# Reading the interface of a TsaE minibinder

An exposed leucine, set among acidic residues, marks this site on TsaE, a bacterial protein of tRNA threonylcarbamoyladenosine biosynthesis. A 79-residue minibinder faces it with its second and third helices.

Target sequence: MRSVQLHLSSRCPEDTLAIARALGSCLAGGDLVALTGDLGAGKTLFCKGIGESLGISPGNITSPSFTIATRHEARLPLTHVDVYRLESVVEALEIGLDEMFAGEGVCVVEWAEKVTELLPTDCVRVTFTISDEDERAISVSAPDQPRFHGFLSRSQRFQPGG

Starting binder: RPPKVKESDYDKNDPESVREVALKFNPGYRPLSLKLFSRGREYVEKKVSGEKERRRMRARIYLRLLKLFARITEREARQ

This is the structural model for those sequences.
Amino acid sequence: MRSVQLHLSSRCPEDTLAIARALGSCLAGGDLVALTGDLGAGKTLFCKGIGESLGISPGNITSPSFTIATRHEARLPLTHVDVYRLESVVEALEIGLDEMFAGEGVCVVEWAEKVTELLPTDCVRVTFTISDEDERAISVSAPDQPRFHGFLSRSQRFQPGG
Amino acid sequence: RPPKVKESDYDKNDPESVREVALKFNPGYRPLSLKLFSRGREYVEKKVSGEKERRRMRARIYLRLLKLFARITEREARQ
């Protein structure tokens, strides 16, 4: 048993941001957060919440769909990657995403299912499902490690029945 | 502990030399390695038409695959 999974509910954008900030506060250098979900499901908003926990203004974080990757400087740097426009995992290799994913800061990858072969096996995986117009189901799979215990407690109010 | 690949083990300008070393030193990933090397060759053939340029591009991509599998092996050894 190497990972734990949480099933969270978000009823509005503020809930998604709160969940992302809680996760972001537990991240360390070398961590990667893989985001999966349909267009408009909340992936970029989640990245803004992670960035906020790292001291980066949410207004400075926009999806790098054209540029593929953007680096945000901070004591714990954030590399924000969006692979939507890539045609293959080989294209990702050619532009050096494998090196970016192995970097010393935090990496957040939108549309991560397109580059599964490059993701670390111990990355955090976040899956968004649109359950209603304003509601999202957010599934988070994280390594079963002490640094993620704070996320469990800080996200409890978003769990069903909680 | 898997053995580490050294630069003296391959010719970085020869894509088949790089591929051979990657398969030799990362046997636990052989099916995935073969798949990705084949996709890399197909990608290069679609993007570039000159044999000199194709060979150079394949060598670059295959070196990244070698490094990727070395990282995966090292990361799993830490777990």
């Amino acid at each position: 048993m190497r990972s734990v999974q949480l099933h969270l509910s978000s009823r509005c954008p503020e809930d998604t941001l709160a969940i992302a900030r809680a996760l972001g506060s537990c991240l360390a250098g070398g961590d990667l957060v893989a985001l999966t979900g349909d267009l408009g499901a909340g992936k970029t908003l989640f990245c803004k919440g992670i960035g906020e926990s790292l001291g980066i203004s949410p207004g400075n974080i926009t999806s790098p769909s054209f540029t593929i990757a953007t680096r945000h400087e901070a004591r714990l740097p954030l590399t924000h990657v969006d692979v939507y426009r890539l045609e293959s995992v080989v294209e990702a290799l050619e532009i050096g995403l494998d090196e970016m994913f192995a970097g010393e800061g935090v990496c957040v990858v939108e549309w991560a299912e397109k580059v599964t072969e490059l993701l670390p096996t111990d990355c955090v995986r976040v899956t968004f499902t649109i359950s209603d117009e304003d509601e999202r189901a957010i599934s988070v799979s994280a390594p079963d490690q002490p640094r993620f215990h704070g996320f469990l407690s800080r996200s409890q109010r978003f769990q069903p029945g909680g | 502990r898997p053995p580490k690949v050294k630069e003296s083990d391959y010719d970085k300008n020869d894509p088949e030399s790089v591929r051979e070393v990657a398969l030799k030193f990362n046997p636990g990933y052989r099916p995935l390695s073969l798949k990705l090397f084949s996709r890399g060759r197909e990608y290069v053939e679609k993007k570039v038409s000159g044999e000199k340029e194709r060979r150079r591009m394949r060598a670059r991509i295959y070196l990244r695959l070698l490094k990727l599998f070395a990282r995966i092996t090292e990361r799993e050894a830490r777990q």

Every structure and effect here is computed, with nothing measured in a lab. Each step mutates the working design, the best binder so far.

## Step 1: G40I

Q: The binder's Gly40, on helix 2, only grazes the target's Val90. What does isoleucine do here?

A: Predicted affinity rises sharply, and G40I joins the working design. Ile40 packs against Val90, probably filling a gap with nonpolar surface. Binder Ile61 gains contact with target Leu93 and Glu94, while binder Leu65 eases off Leu93.

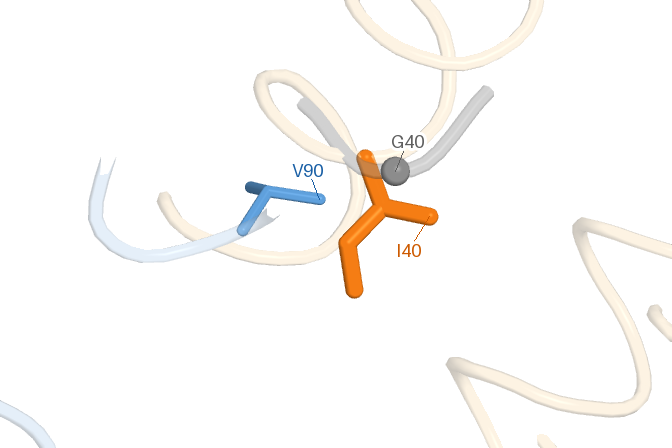
G40I beside Val90, with the old residue gray, the new one orange and the target blue. Each close-up shows one of several predicted models, with close polar atoms joined by dashes; the text follows the consensus of the predictions, so the two can differ.

## Step 2: R39S

Q: On helix 2, Arg39 forms a salt bridge with target Glu117. How does serine compare?

A: The mutation is predicted to be neutral and is not kept. Ser39 merely brushes target Val90, so the bridge seems dispensable.

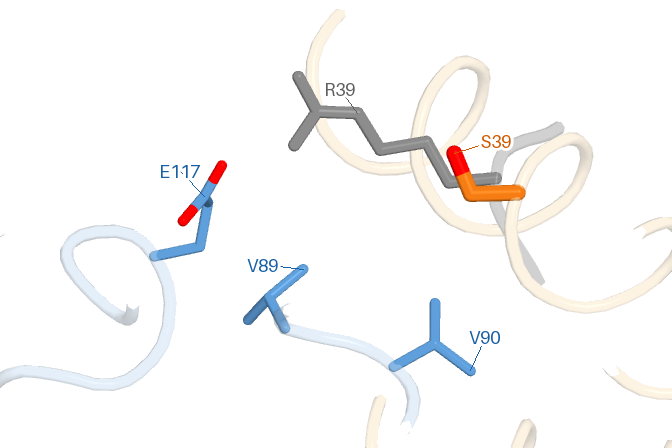
R39S with target Val89, Val90 and Glu117.

## Step 3: I61Y and L68K

Q: On helix 3, Ile61 rests against target Leu93 and Glu94, and Leu68 against target Leu118. What if they become tyrosine and lysine?

A: The modelled interaction gets much weaker, with no reliable placement of the binder. Either extra bulk or a charge beside leucine could be responsible.

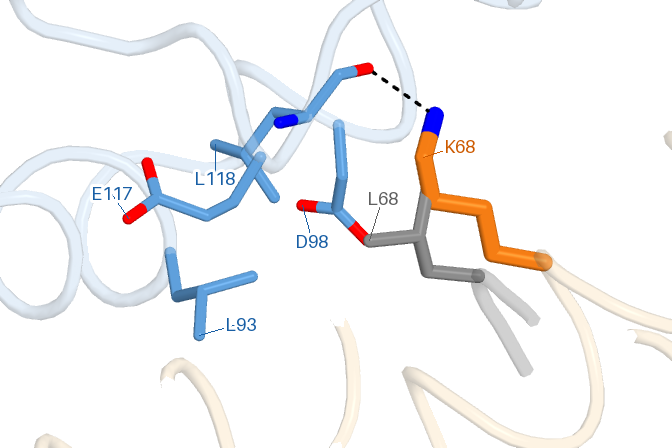
L68K with target Leu93, Asp98, Glu117 and Leu118.

## Step 4: Y43L and I61Y

Q: Tyr43, on helix 2, covers target Val90, Glu91 and Glu94, hydrogen bonding to the last. What happens with leucine there, plus tyrosine replacing Ile61 beside target Leu93?

A: Predicted affinity falls steeply, and the pose becomes uncertain. Leucine cannot make that hydrogen bond, but I61Y may also contribute.

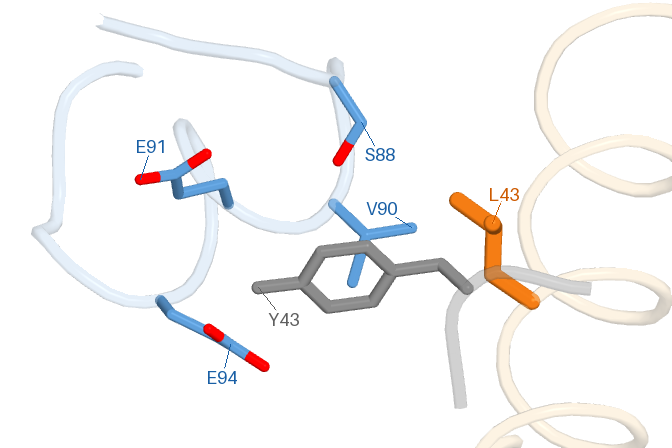
Y43L with target Ser88, Val90, Glu91 and Glu94.

## Step 5: R64Y

Q: From helix 3, Arg64 bridges to target Asp98 and Glu99, lies against Leu93 and hydrogen bonds to its backbone. What does tyrosine do instead?

A: This variant is expected to be a far weaker binder, and it has no dependable pose. A rigid, uncharged ring presumably cannot replace a flexible cation serving both acids.

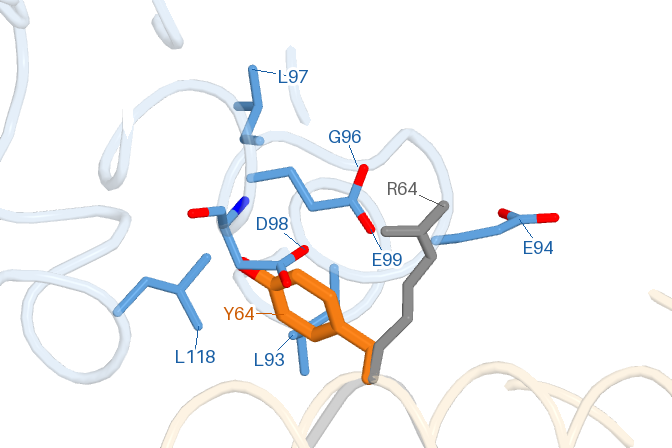
R64Y laid onto the earlier pose, near target Leu93, Asp98 and Glu99.

## Step 6: Y29R and R39E

Q: Tyr29, in a binder loop, skims target Thr121, and Arg39 pairs with target Glu117. What follows from arginine at 29 and glutamate at 39?

A: Predicted affinity holds about level, and neither is kept. Arg29 still skims Thr121, and Glu39 loses the bridge. Binder Leu65 and Ile72 gain packing on target Leu93 and Pro120, respectively. Position 39 again appears tolerant.

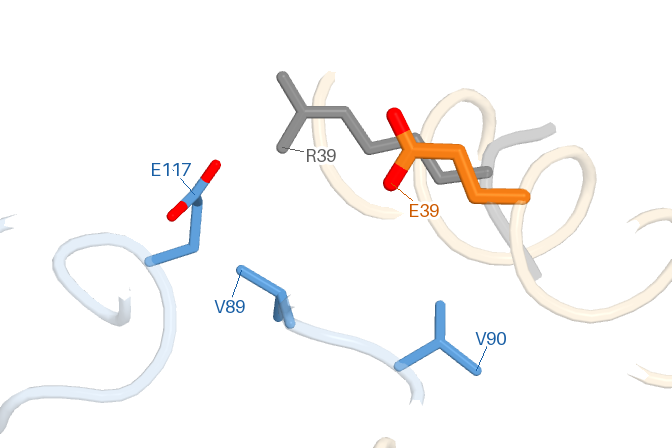
R39E with target Val89, Val90 and Glu117.

## Step 7: I40Y

Q: Ile40 sits against target Val90. How does tyrosine fare there?

A: It is predicted to be strongly deleterious, leaving the binding geometry unresolved. The space probably suits something larger than glycine but smaller than tyrosine.

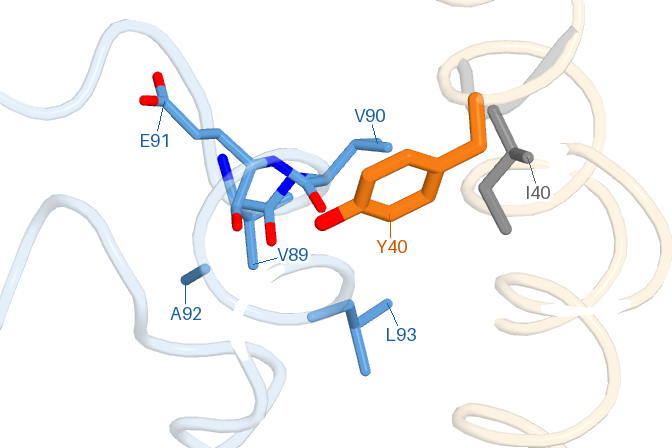
I40Y laid onto the earlier pose, near target Val89, Val90 and Leu93.

## Step 8: L65F

Q: Leu65, on helix 3, scarcely reaches target Leu93. What does phenylalanine change?

A: The modelled interaction gets weaker. Phe65 gains no packing, and binder Met57 loses contact with target Glu94, perhaps because the ring nudges the helix.

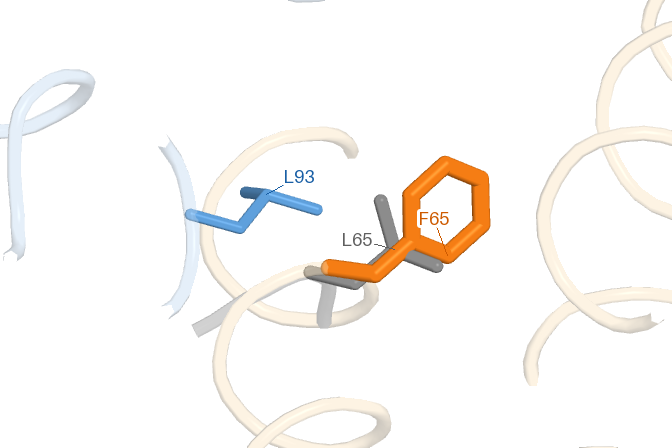
L65F with target Leu93.

## Step 9: Y43R and R64H

Q: Tyr43 hydrogen bonds to target Glu94, while Arg64 pairs with target Asp98 and Glu99. What if they become arginine and histidine?

A: Predicted affinity falls a long way, and no convincing pose emerges. Short, mostly neutral histidine probably misses the acids, though losing the tyrosine ring may matter too.

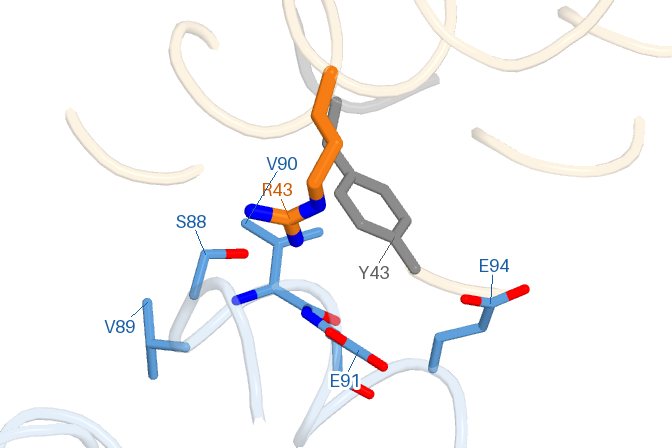
Y43R laid onto the earlier pose, near target Val90, Glu91 and Glu94.

## Step 10: R71K

Q: Arg71, on helix 3, meets target Asp98 through a salt bridge and a backbone hydrogen bond, and leans on Ala102. How does lysine compare?

A: A weaker binder is expected. Lys71 only brushes Ala102, and binder Arg75 loses packing on target Asp122. Charge alone seems insufficient without arginine's reach and forked hydrogen-bonding tip.

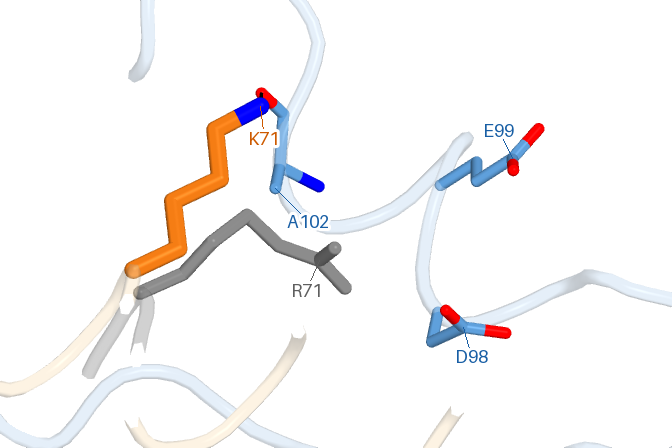
R71K with target Asp98, Glu99 and Ala102.

## Step 11: Y43P

Q: Tyr43 spans target Val90, Glu91 and Glu94. What does proline do in its place?

A: The modelled interaction gets far weaker. Pro43 touches target Ser88 and Val90 but gives up both glutamates. Binder Leu65 regains target Leu93, while binder Arg75 leaves Pro120. Proline lacks the aromatic ring and hydroxyl, and may also distort helix 2.

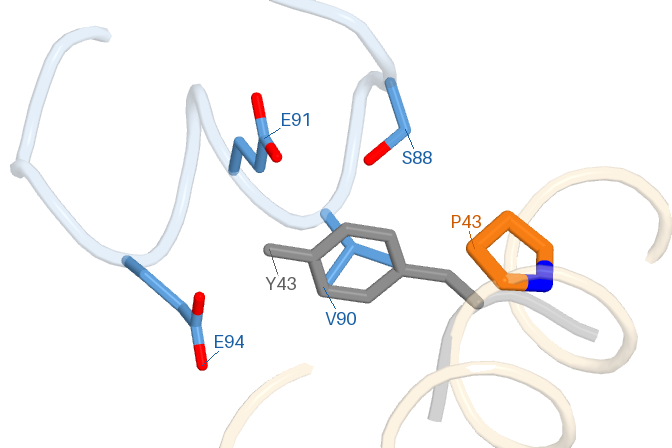
Y43P with target Ser88, Val90, Glu91 and Glu94.

## Step 12: L36T and I61Q

Q: Leu36, on helix 2, lies against target Glu117, and Ile61 against target Leu93 and Glu94. What happens with threonine and glutamine?

A: The pair is predicted to be highly deleterious, and the binder's placement is uncertain. Both trade nonpolar surface for polar groups, so either could spoil the packing.

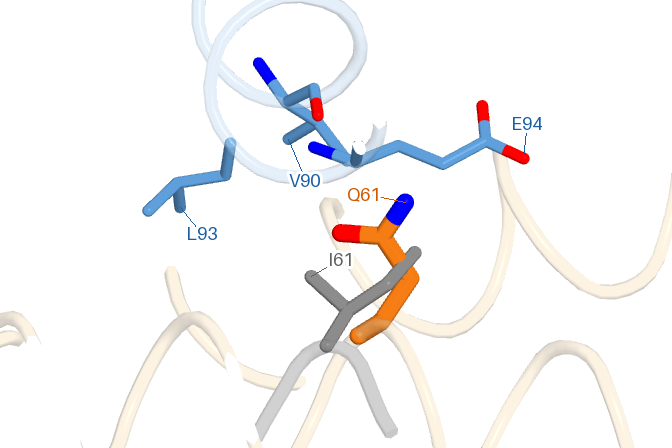
I61Q laid onto the earlier pose, near target Val90, Leu93 and Glu94.

## Step 13: R64L and R71K

Q: Arg64 and Arg71 both form salt bridges with target Asp98. How do leucine and lysine fare?

A: Predicted affinity drops greatly, with no trustworthy pose. R71K alone costs less, suggesting that removing the charged Arg64 adds to the loss.

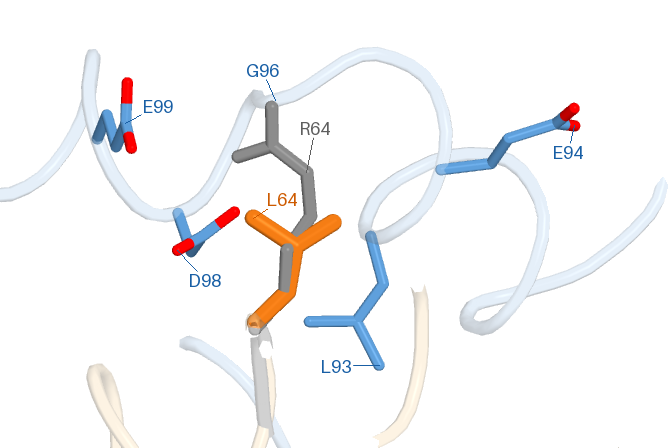
R64L laid onto the earlier pose, near target Leu93, Asp98 and Glu99.

## Step 14: K35Y and R71S

Q: Lys35, on helix 2, grazes target Glu117, while Arg71 holds target Asp98. What if they become tyrosine and serine?

A: The modelled interaction weakens. Tyr35 stays marginal, Ser71 loses Asp98, and binder Arg39 no longer bridges to Glu117. Serine's short reach is a plausible cause, though not isolated here.

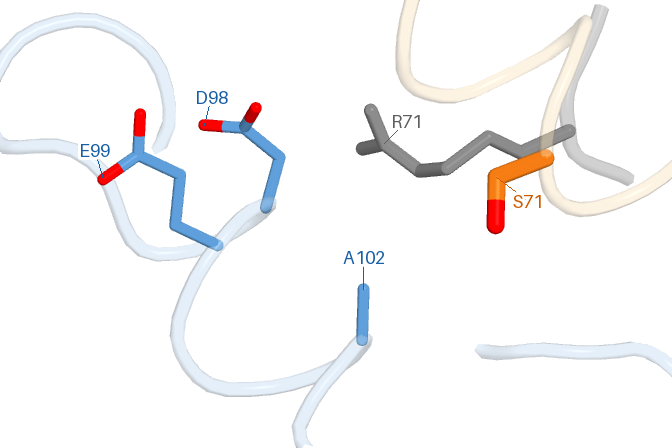
R71S with target Asp98, Glu99 and Ala102.

## Step 15: R30K

Q: Arg30, on helix 2, has no lasting contact with the target. What does lysine change?

A: Predicted affinity is essentially unchanged, so Arg30 stays. Lys30 preserves the charge and likewise finds no steady partner, which probably explains the indifference.

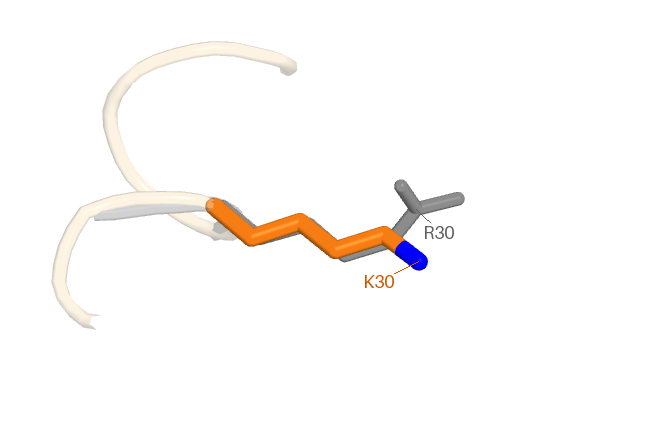
R30K, with no target residue near enough to draw.

## Step 16: L36R

Q: Leu36 packs against target Glu117. How does arginine fare beside this acid?

A: A much weaker binder is expected, with no well-defined pose. Target Val89, Leu93 and Leu118 are also nearby, so the position may be too nonpolar for a long, charged side chain.

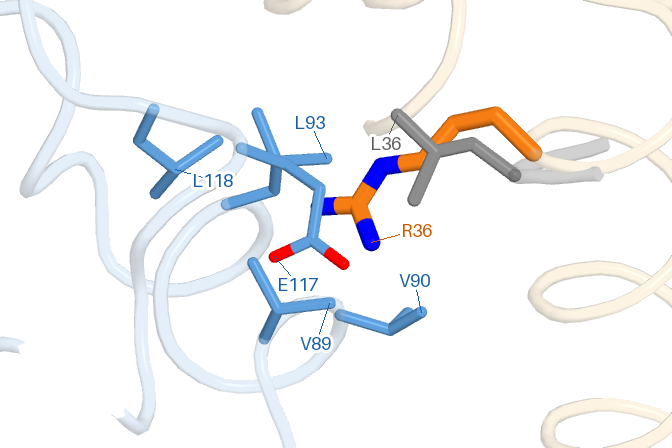
L36R laid onto the earlier pose, near target Val89, Leu93, Glu117 and Leu118.

## Step 17: M57I and R71A

Q: On helix 3, Met57 touches target Glu94, and Arg71 engages target Asp98 and Ala102. What follows from isoleucine and alanine?

A: Predicted affinity falls sharply. Ile57 makes no steady contact, and Ala71 only skims Ala102. Binder Tyr43 and Ile61 stop packing on Glu94, although binder Ile72 gains target Pro120. Losses around either acid could account for the result.

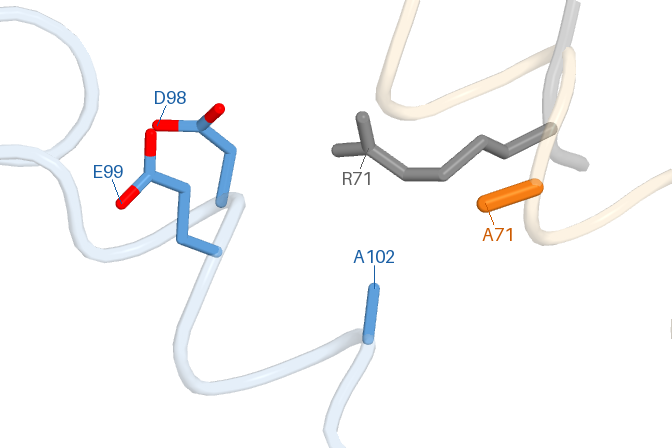
R71A with target Asp98, Glu99 and Ala102.

## Step 18: I61L and L65V

Q: Ile61 contacts target Leu93 and Glu94, while Leu65 just brushes Leu93. What happens with leucine at 61 and valine at 65?

A: The modelled interaction gets stronger, and both join the working design. The new residues keep the same partners, so the contacts do not explain the gain, and neither mutation can be credited alone.

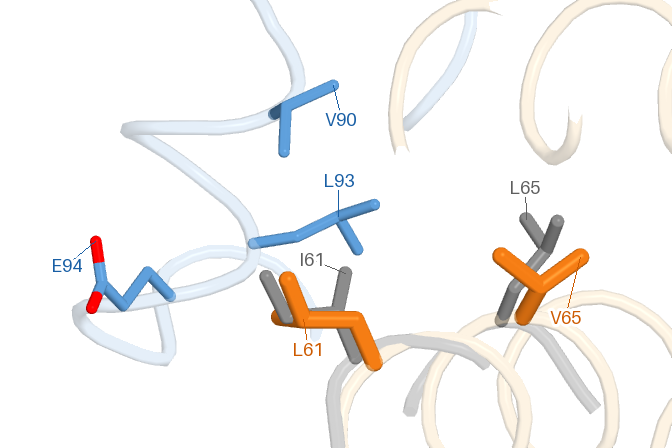
I61L and L65V with target Val90, Leu93 and Glu94.

## The design with G40I, I61L and L65V

The best design overall carries these three mutations and is expected to be a far stronger binder than the start. In its confidently predicted interface, binder Lys35 and Lys47 also form salt bridges with target Glu117 and Glu94, respectively. Binder Arg75 hydrogen bonds to the backbone of target Gly30, and binder Glu76 to target Thr121.

Its sequence: RPPKVKESDYDKNDPESVREVALKFNPGYRPLSLKLFSRIREYVEKKVSGEKERRRMRARLYLRVLKLFARITEREARQ

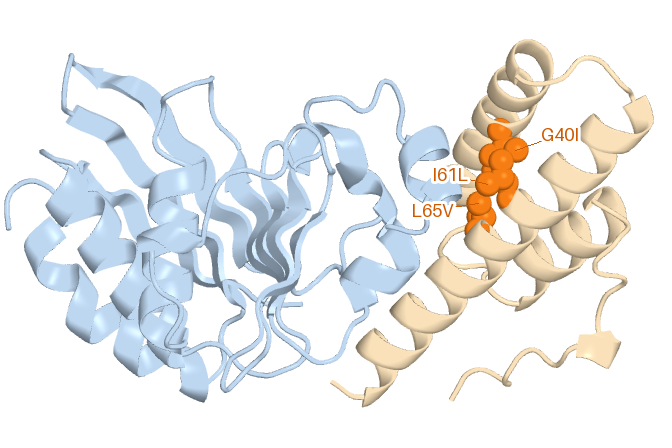
The whole complex, with the target pale blue, the binder pale orange and side chains that differ from the start as orange spheres.

## What TsaE wants from a binder

The predictions favor medium-sized nonpolar side chains against target Val90 and Leu93: isoleucine at binder position 40, and leucine at 61 together with valine at 65. They also favor keeping Leu36 beside target Glu117, and Tyr43 for its packing and its hydrogen bond to target Glu94. Arginines at 64 and 71 suit the target's Asp98 and Glu99. Binder Met57, Leu68 and Arg75 extend the interface, though none is tested alone.

Binder positions 29, 30 and 39 tolerate the substitutions tried. The predictions argue against aromatic bulk at 40 or 65, arginine at 36, proline at 43, and replacing Arg64 or Arg71, the latter even with lysine.